# Reading a minibinder's interface with a single-stranded DNA-binding protein

The starting design is a 65-residue helical minibinder, modelled against the strands of a single-stranded DNA-binding protein from Lactobacillales.

Target sequence: MNHVSLIGRLIKEVAVHQSEKGNSVCRNTLAVQNIYRQNDGDKQTDFIQVIAFGKMADRIQRFVKKGDRLGIEGRIHSRHYKNRDQQDVYVTEVIIEECYFLEPKSQDSEPEETDEFASIFTVEGE

Starting binder: DFMDRFNRIIEKMNIPQLKKLVDFLADEVIEDGGRSETLASMFTNAFDVYERKKAEAEAAEAANQ

This is the structural model for those sequences.
Amino acid sequence: MNHVSLIGRLIKEVAVHQSEKGNSVCRNTLAVQNIYRQNDGDKQTDFIQVIAFGKMADRIQRFVKKGDRLGIEGRIHSRHYKNRDQQDVYVTEVIIEECYFLEPKSQDSEPEETDEFASIFTVEGE
Amino acid sequence: DFMDRFNRIIEKMNIPQLKKLVDFLADEVIEDGGRSETLASMFTNAFDVYERKKAEAEAAEAANQ
Repeated sequence: MNHVSLIGRLIKEVAVHQSEKGNSVCRNTLAVQNIYRQNDGDKQTDFIQVIAFGKMADRIQRFVKKGDRLGIEGRIHSRHYKNRDQQDVYVTEVIIEECYFLEPKSQDSEPEETDEFASIFTVEGE
Repeated sequence: DFMDRFNRIIEKMNIPQLKKLVDFLADEVIEDGGRSETLASMFTNAFDVYERKKAEAEAAEAANQ
């Protein structure tokens, strides 16, 4: 059994490669913070390669932006190749099987949160 | 072995050839439901090469500006 669950943020702009047949592929990197740190000032972040196929890629493109929190379930895919120095290079990535959008969709791209912050800080005694 | 030979072949392919290969492998992985580790490795290795060569071509165009 090969299963992984992660919560993190995408660090790259969301881009989808679409085949001529219309099948979509989305690759990105998920930044996952270690929640069991002893010290909040010592931030340990794991950068996990993720890939989505088909409708999952389409959903990510539609609903997730760079920096959004994203929950995923999937499986670990391990591959390797020999580089020019004939050394084995191992790549580990997660094939996304389920995705959970952890930001409110209607608010993911709203600049009004910034304006609301500014209002709170400057003027309102309320 | 097969993957070593495959990896050498894709390194020699040009961007249009790689795009066709990547599209074919993406379709195969999706139809397989992502269950074949070999298909997934072929696709992800080819996609890495494709993306790298596109980035190199874009950098070369920028250098000509």

The binder's helix 2 lies along the target's His17, Ser19, Lys21, Asn23 and Phe53. Helix 3 runs from the target's His77 across Ile51 and Val25 to Arg27 and Arg79.

All structures and binding changes here are computed, and none has been checked by measurement. Each mutant is made from the best binder so far, the incumbent, and compared with it.

## Polar contacts on helices 2 and 3

Binder Ser41 hydrogen-bonds to target His77 through both backbone and side chain. Does Ser41Asn improve recognition of the target?

Prediction: No, recognition worsens. The mutant cannot be placed reliably on the target, so its contacts are unknown. The longer amide may fit poorly where a small hydroxyl sits.

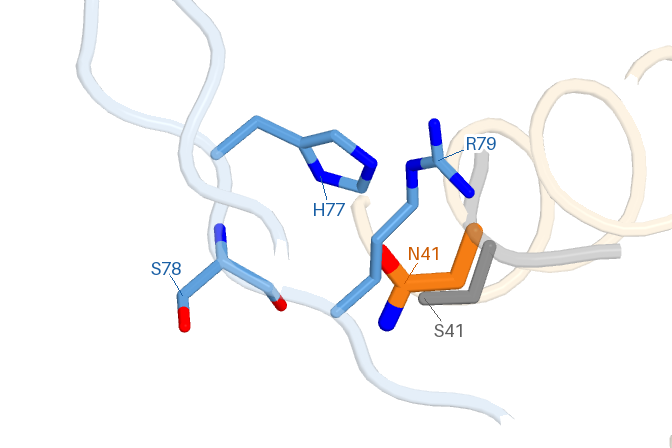
Ser41Asn, with the old side chain in gray, the new one in orange, and target His77, Ser78 and Arg79 in blue. These views use one predicted model apiece and draw its polar contacts as dashes; some don't hold up in repeat predictions, and the text doesn't count them.

Binder Asp27 hydrogen-bonds to target Ser19 and Asn23 and rests against Lys21. Does Asp27Asn bind better or worse than the incumbent?

Prediction: Much worse; binding drops sharply. No dependable binding arrangement emerges. Since asparagine is nearly the same shape, the likely loss is the negative charge, which suits two hydrogen-bond donors and a nearby lysine.

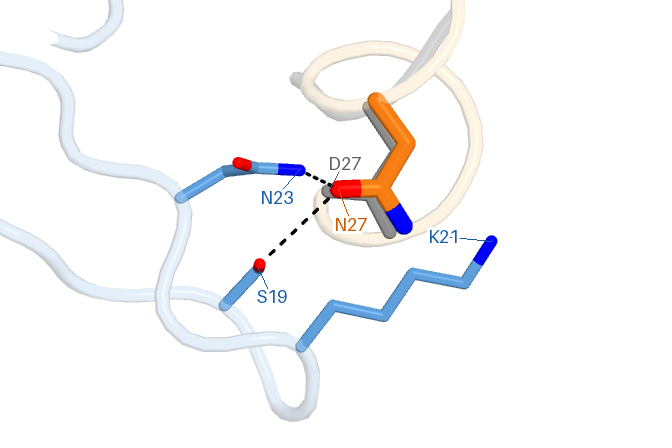
Asp27Asn beside target Ser19, Lys21 and Asn23.

## The surface between target His17 and Phe53

Binder Val22 touches target His17, while binder Ile30 meets target Asn23 and Phe53. What is the verdict on Val22Gln + Ile30Val?

Prediction: Unfavourable; binding goes down. The modelled complex becomes uncertain. Both mutations remove nonpolar surface, but neither can be blamed individually.

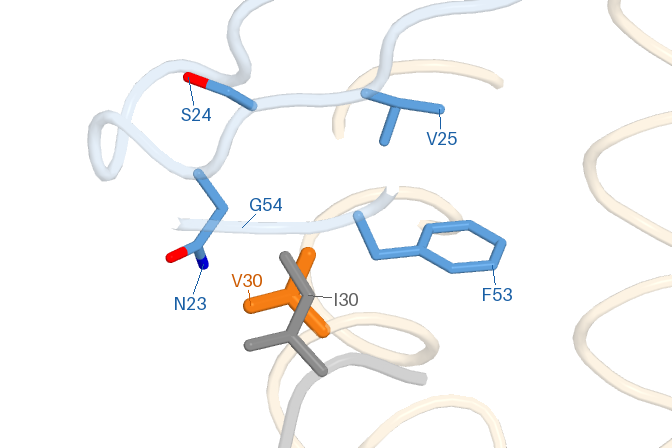
Ile30Val near target Asn23, Val25 and Phe53.

How does binding shift, if at all, with Ile30Thr, which replaces that same isoleucine beside target Asn23 and Phe53?

Prediction: It hardly shifts, and the starting design stays. Thr30 keeps the contact with target Asn23 but loses Phe53, and binder Asp23 comes near the like-charged target Glu20. The isoleucine's full bulk appears dispensable.

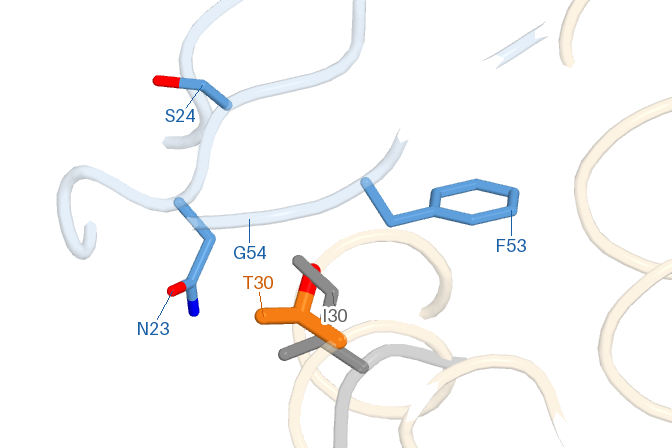
Ile30Thr with target Asn23, Phe53 and Gly54.

Binder Phe47 lies against target His17 and Arg27. Does Phe47Leu sacrifice binding strength?

Prediction: Yes, a great deal of it. The mutant has no trustworthy placement. Histidine and arginine both offer flat faces, which an aromatic ring probably covers better than a branched leucine can.

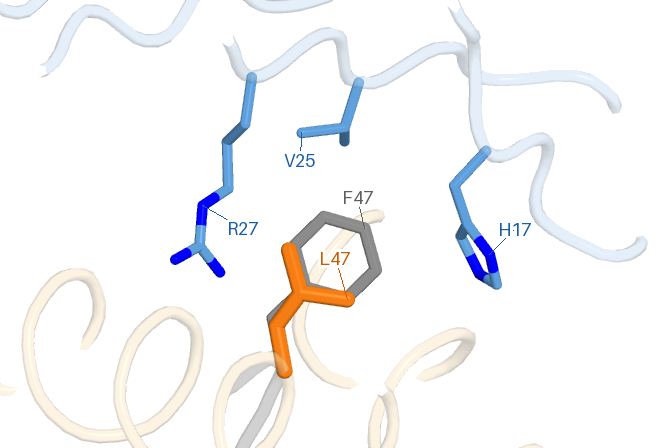
Phe47Leu among target His17, Val25 and Arg27.

Binder Ala26 only grazes target Val25. Does Ala26Leu improve recognition?

Prediction: Yes, recognition improves, and this mutant becomes the incumbent. Leu26 reaches target Asn23, Ser24, Val25 and Phe53, apparently filling space that alanine leaves empty. Its neighbours adjust: binder Phe47 gains target Val25, while binder Ile30, Phe43 and Thr44 lose their packing against target Phe53, Ile51 and Glu93, respectively. One well-seated side chain seems to outweigh those losses.

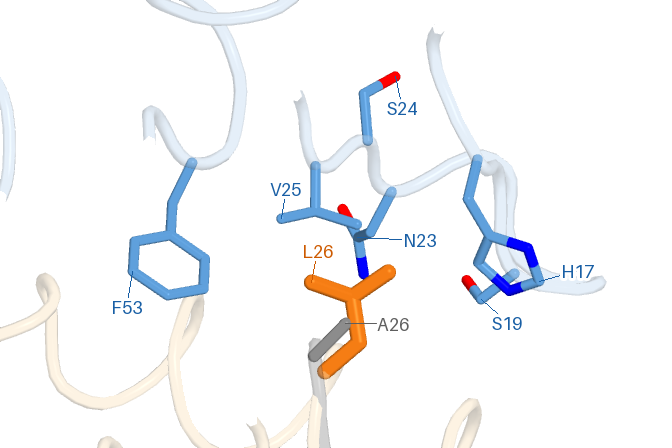
Ala26Leu facing target Asn23, Ser24, Val25 and Phe53.

## Two glutamates on helix 3

Binder Glu37 makes only glancing contact with target His77. Would Glu37Ala bind better or worse than the incumbent?

Prediction: Neither; it is about the same, so Glu37 stays. Alanine also just brushes that histidine, suggesting that this side chain contributes little here. Elsewhere, binder Asp4 and Asp23 approach like charges on target Asp88 and Glu20.

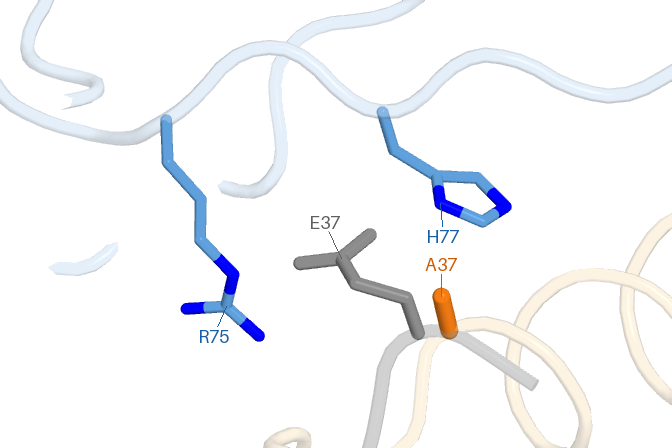
Glu37Ala next to target Arg75 and His77.

Binder Glu56 has no lasting contact with the target. What verdict does Glu56Arg earn?

Prediction: Neutral; binding is flat, and the mutation is left behind. Arg56 sits near target Arg84, another positive charge. At this edge of the interface, water and flexible side chains may soften the repulsion.

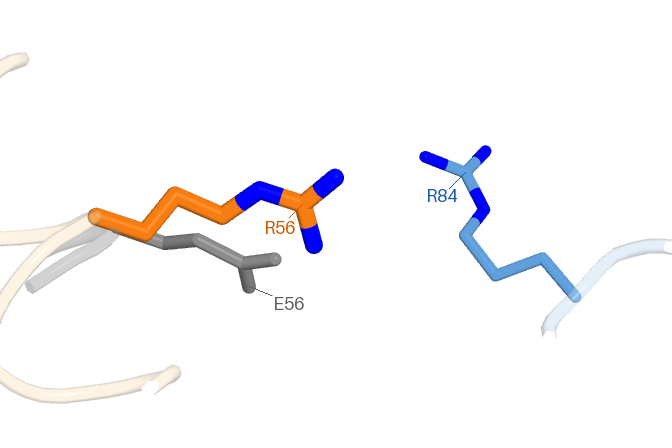
Glu56Arg and target Arg84.

## Helix 2 beside target Asn23

In the incumbent, binder Ile30 leans on target Asn23. Which way, if any, does Ile30Tyr move binding?

Prediction: It shifts steeply downward. Tyr30 touches target Asn23 and Gly54, and binder Ser41 gains a backbone hydrogen bond to target His77. These contacts do not explain the drop, though a large ring may be hard to accommodate where a small threonine is tolerated.

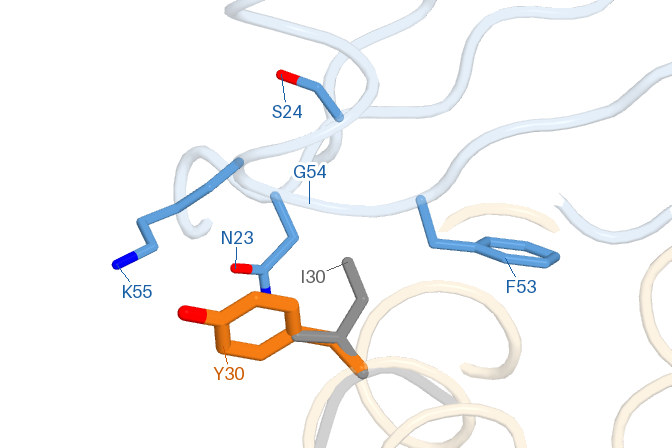
Ile30Tyr near target Asn23, Phe53, Gly54 and Lys55.

Binder Leu26 nestles among target Asn23, Ser24, Val25 and Phe53. Does Leu26Arg cost binding strength?

Prediction: Yes, the cost is large. No convincing complex forms in the model. Burying a charge against valine and phenylalanine would probably strip away its water without supplying a partner.

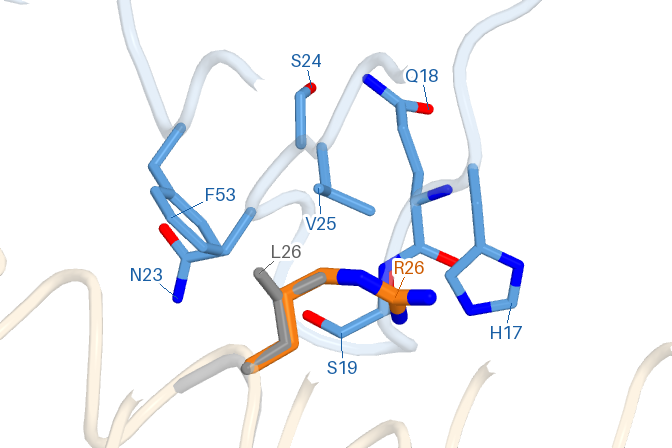
Leu26Arg laid onto the earlier design's pose, with target Asn23, Ser24, Val25 and Phe53.

## Helix 1

Binder Glu11 makes no consistent contact with the target. Does Glu11Tyr confer better recognition?

Prediction: No; recognition is essentially unaffected, and Glu11 stays. Tyr11 does settle against target Arg84, but such a peripheral contact may be too exposed to matter.

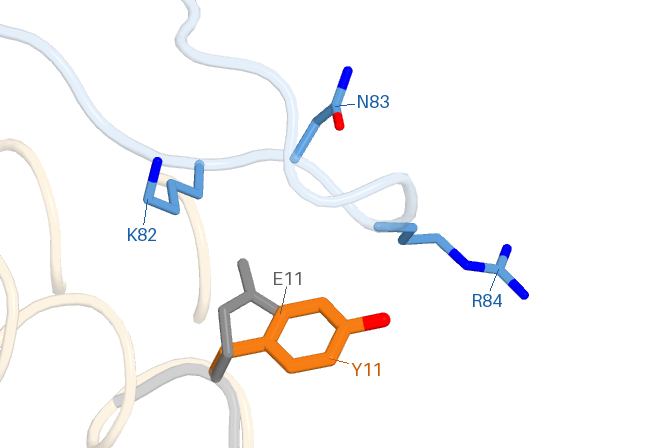
Glu11Tyr alongside target Lys82, Asn83 and Arg84.

## The middle of helix 3 and its neighbours

Binder Thr44 rests against target Arg79 and hydrogen-bonds to it. Is Thr44Leu a better or worse binder than the incumbent?

Prediction: Better; binding improves, and the new incumbent carries Ala26Leu + Thr44Leu. Leu44 gives up the hydrogen bond but contacts target Ile51 as well as Arg79, and binder Glu37 closes in on target His77. Covering the isoleucine and the arginine's nonpolar stem is plausibly worth more than a hydrogen bond that water can replace.

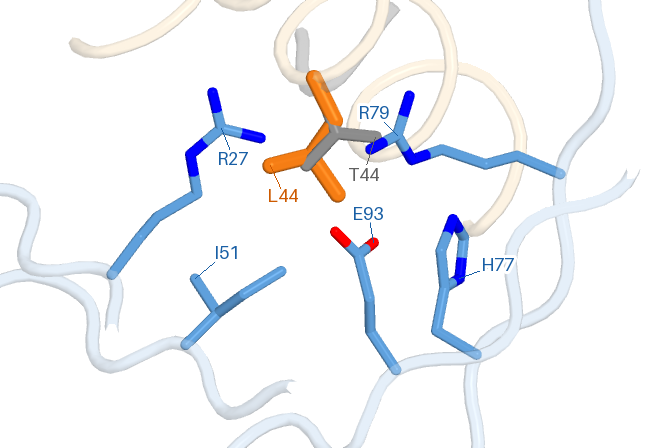
Thr44Leu with target Arg27, Ile51, Arg79 and Glu93.

Binder Leu44 now spans target Ile51 and Arg79, while binder Asp48 forms salt bridges with target Arg27 and Arg79. What is the verdict on Leu44Ala + Asp48Ser?

Prediction: Strongly unfavourable; binding falls a long way. Ala44 still touches target Arg79 and makes a backbone hydrogen bond to Arg27, which binder Ser48 also bonds to. Binder Asn7 picks up target Tyr81, and binder Ser41 gains a backbone bond to target His77. These additions apparently cannot replace the nonpolar contact and salt bridges, though the two losses cannot be weighed separately.

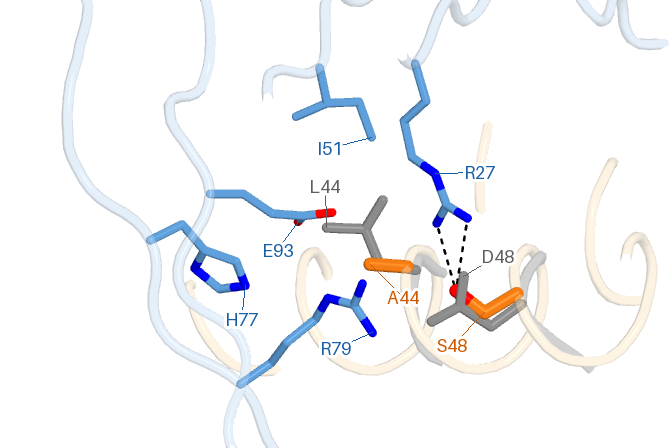
Leu44Ala + Asp48Ser opposite target Arg27, Ile51 and Arg79.

Binder Leu26 covers the patch around target Val25 and Phe53, and binder Leu44 covers target Ile51 and Arg79. How does binding respond to Leu26Lys + Leu44Arg?

Prediction: It shifts far downward. The binder's position is left unresolved. Both mutations bring charge to nonpolar patches, and Arg44 would also face the target's arginines, so either or both could be responsible.

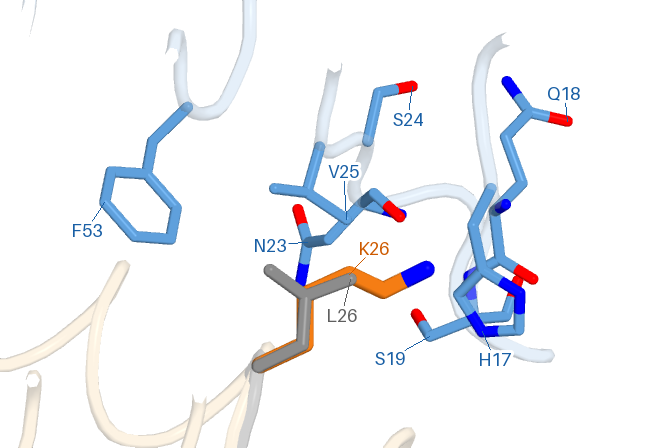
Leu26Lys laid onto the earlier design's pose, near target Asn23, Val25 and Phe53.

Binder Phe43 sits against target Val25 and Phe53. Does Phe43Leu sacrifice strength?

Prediction: No, strength is roughly preserved, and the incumbent stays. Leu43 keeps target Phe53 but loses Val25. Binder Ile30 leaves target Gly54 and takes over from binder Leu26 in touching target Phe53. This nonpolar cluster seems able to rearrange around a smaller member.

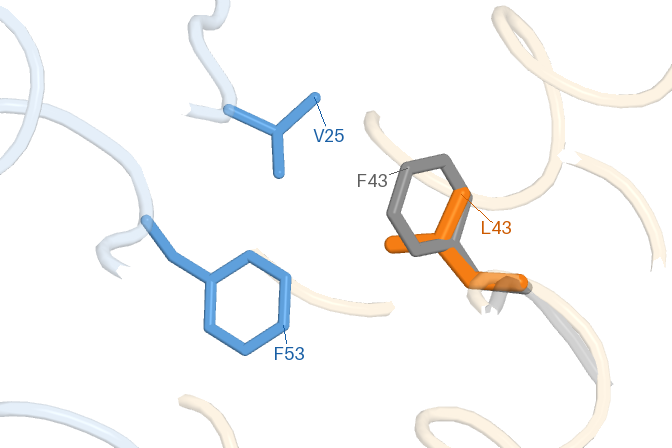
Phe43Leu beside target Val25 and Phe53.

Binder Asn45 hydrogen-bonds to target Arg79 and the backbone of His80. Does Asn45Ile improve recognition?

Prediction: No, recognition worsens. Ile45 lies against target Arg79 and Tyr81. Binder Asp4 and Asn7 also reach that tyrosine, and Asp4 bonds to the backbone of target Lys82. The extra contacts probably fail to repay the asparagine's hydrogen bonds, which an isoleucine side chain cannot make.

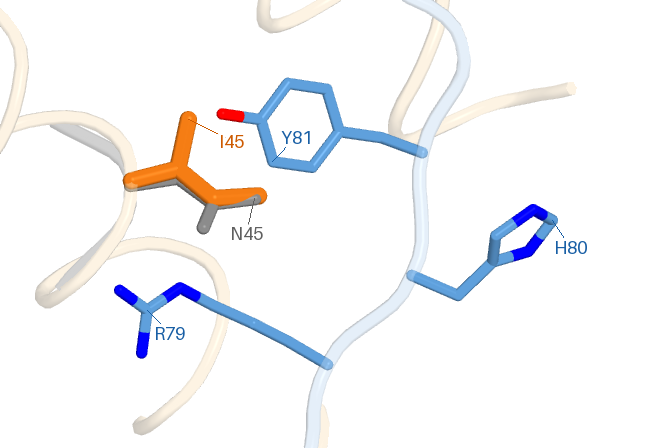
Asn45Ile with target Arg79, His80 and Tyr81.

## Around target Phe53 and Arg27

In the incumbent, binder Ile30 touches target Asn23 and Gly54, while binder Ala40 skims target His77. Does Ile30Val + Ala40Val bind better or worse?

Prediction: Better; binding improves, and both mutations join the incumbent. Val30 keeps the same partners, while Val40 presses against target Phe53 and His77. Added nonpolar contact with those rings is a plausible cause, but neither mutation is tested alone, so the credit belongs to the pair.

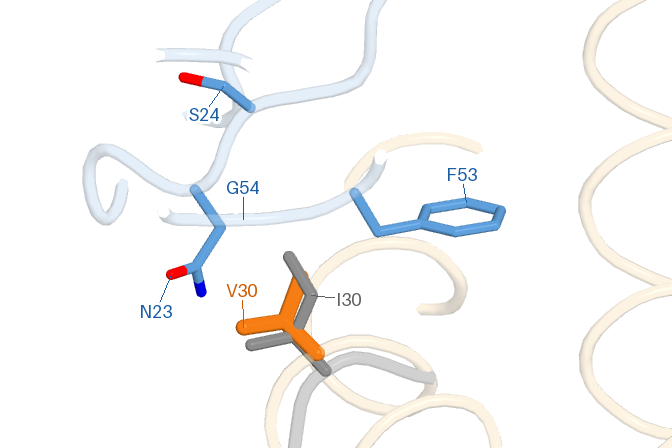
Ile30Val facing target Asn23, Phe53 and Gly54.

Binder Val30 contacts target Asn23 and Gly54, and binder Glu51 forms a salt bridge with target Arg27. What verdict goes to Val30Leu + Glu51Thr?

Prediction: Unfavourable; binding goes down. Leu30 adds target Phe53 to its contacts, while Thr51 scarcely reaches target Arg27. The lost salt bridge may be the cause, although extra bulk at binder position 30 could contribute.

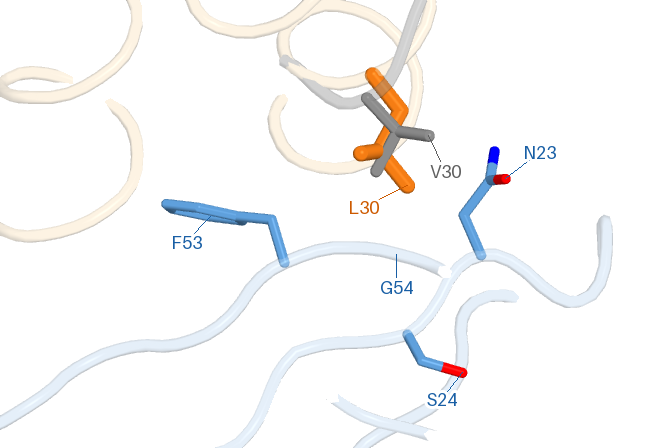
Val30Leu near target Asn23, Phe53 and Gly54.

## What this target wants

The best design carries Ala26Leu + Ile30Val + Ala40Val + Thr44Leu. It is predicted to bind far better than the start, and its interface is modelled with confidence.

Final binder: DFMDRFNRIIEKMNIPQLKKLVDFLLDEVVEDGGRSETLVSMFLNAFDVYERKKAEAEAAEAANQ

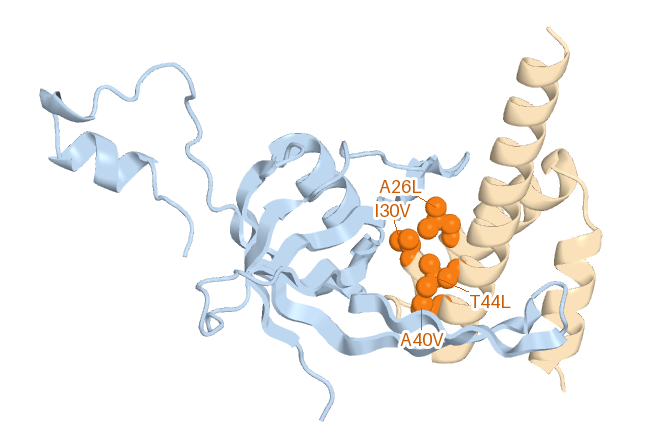
The final complex, with the target in pale blue, the binder in pale orange, and side chains that differ from the start as orange spheres.

The predictions favour a nonpolar centre. Leucine at binder position 26 covers target Val25 and Phe53, and leucine at 44 reaches target Ile51. Binder position 47 prefers phenylalanine against target His17 and Arg27, whereas 43 accepts phenylalanine or leucine. Valines at 30 and 40 are favoured as a pair.

Around that centre, the predictions favour keeping specific polar partners: binder Asp27 for target Ser19 and Asn23, binder Ser41 for target His77, and binder Asn45 for target Arg79 and His80. The binder's acidic Asp48 and Glu51 also appear worth keeping opposite the target's arginines, though that evidence comes only from double mutants.

The changes to avoid, on these predictions, are positive charge in the nonpolar centre, tyrosine at binder position 30, a neutral amide at 27 and loss of the ring at 47. Mutations at 11, 37 and 56 make little difference. Added contacts alone are a poor guide: the predicted gains come from mutants that fit moderately sized nonpolar side chains against the target's nonpolar strand surface.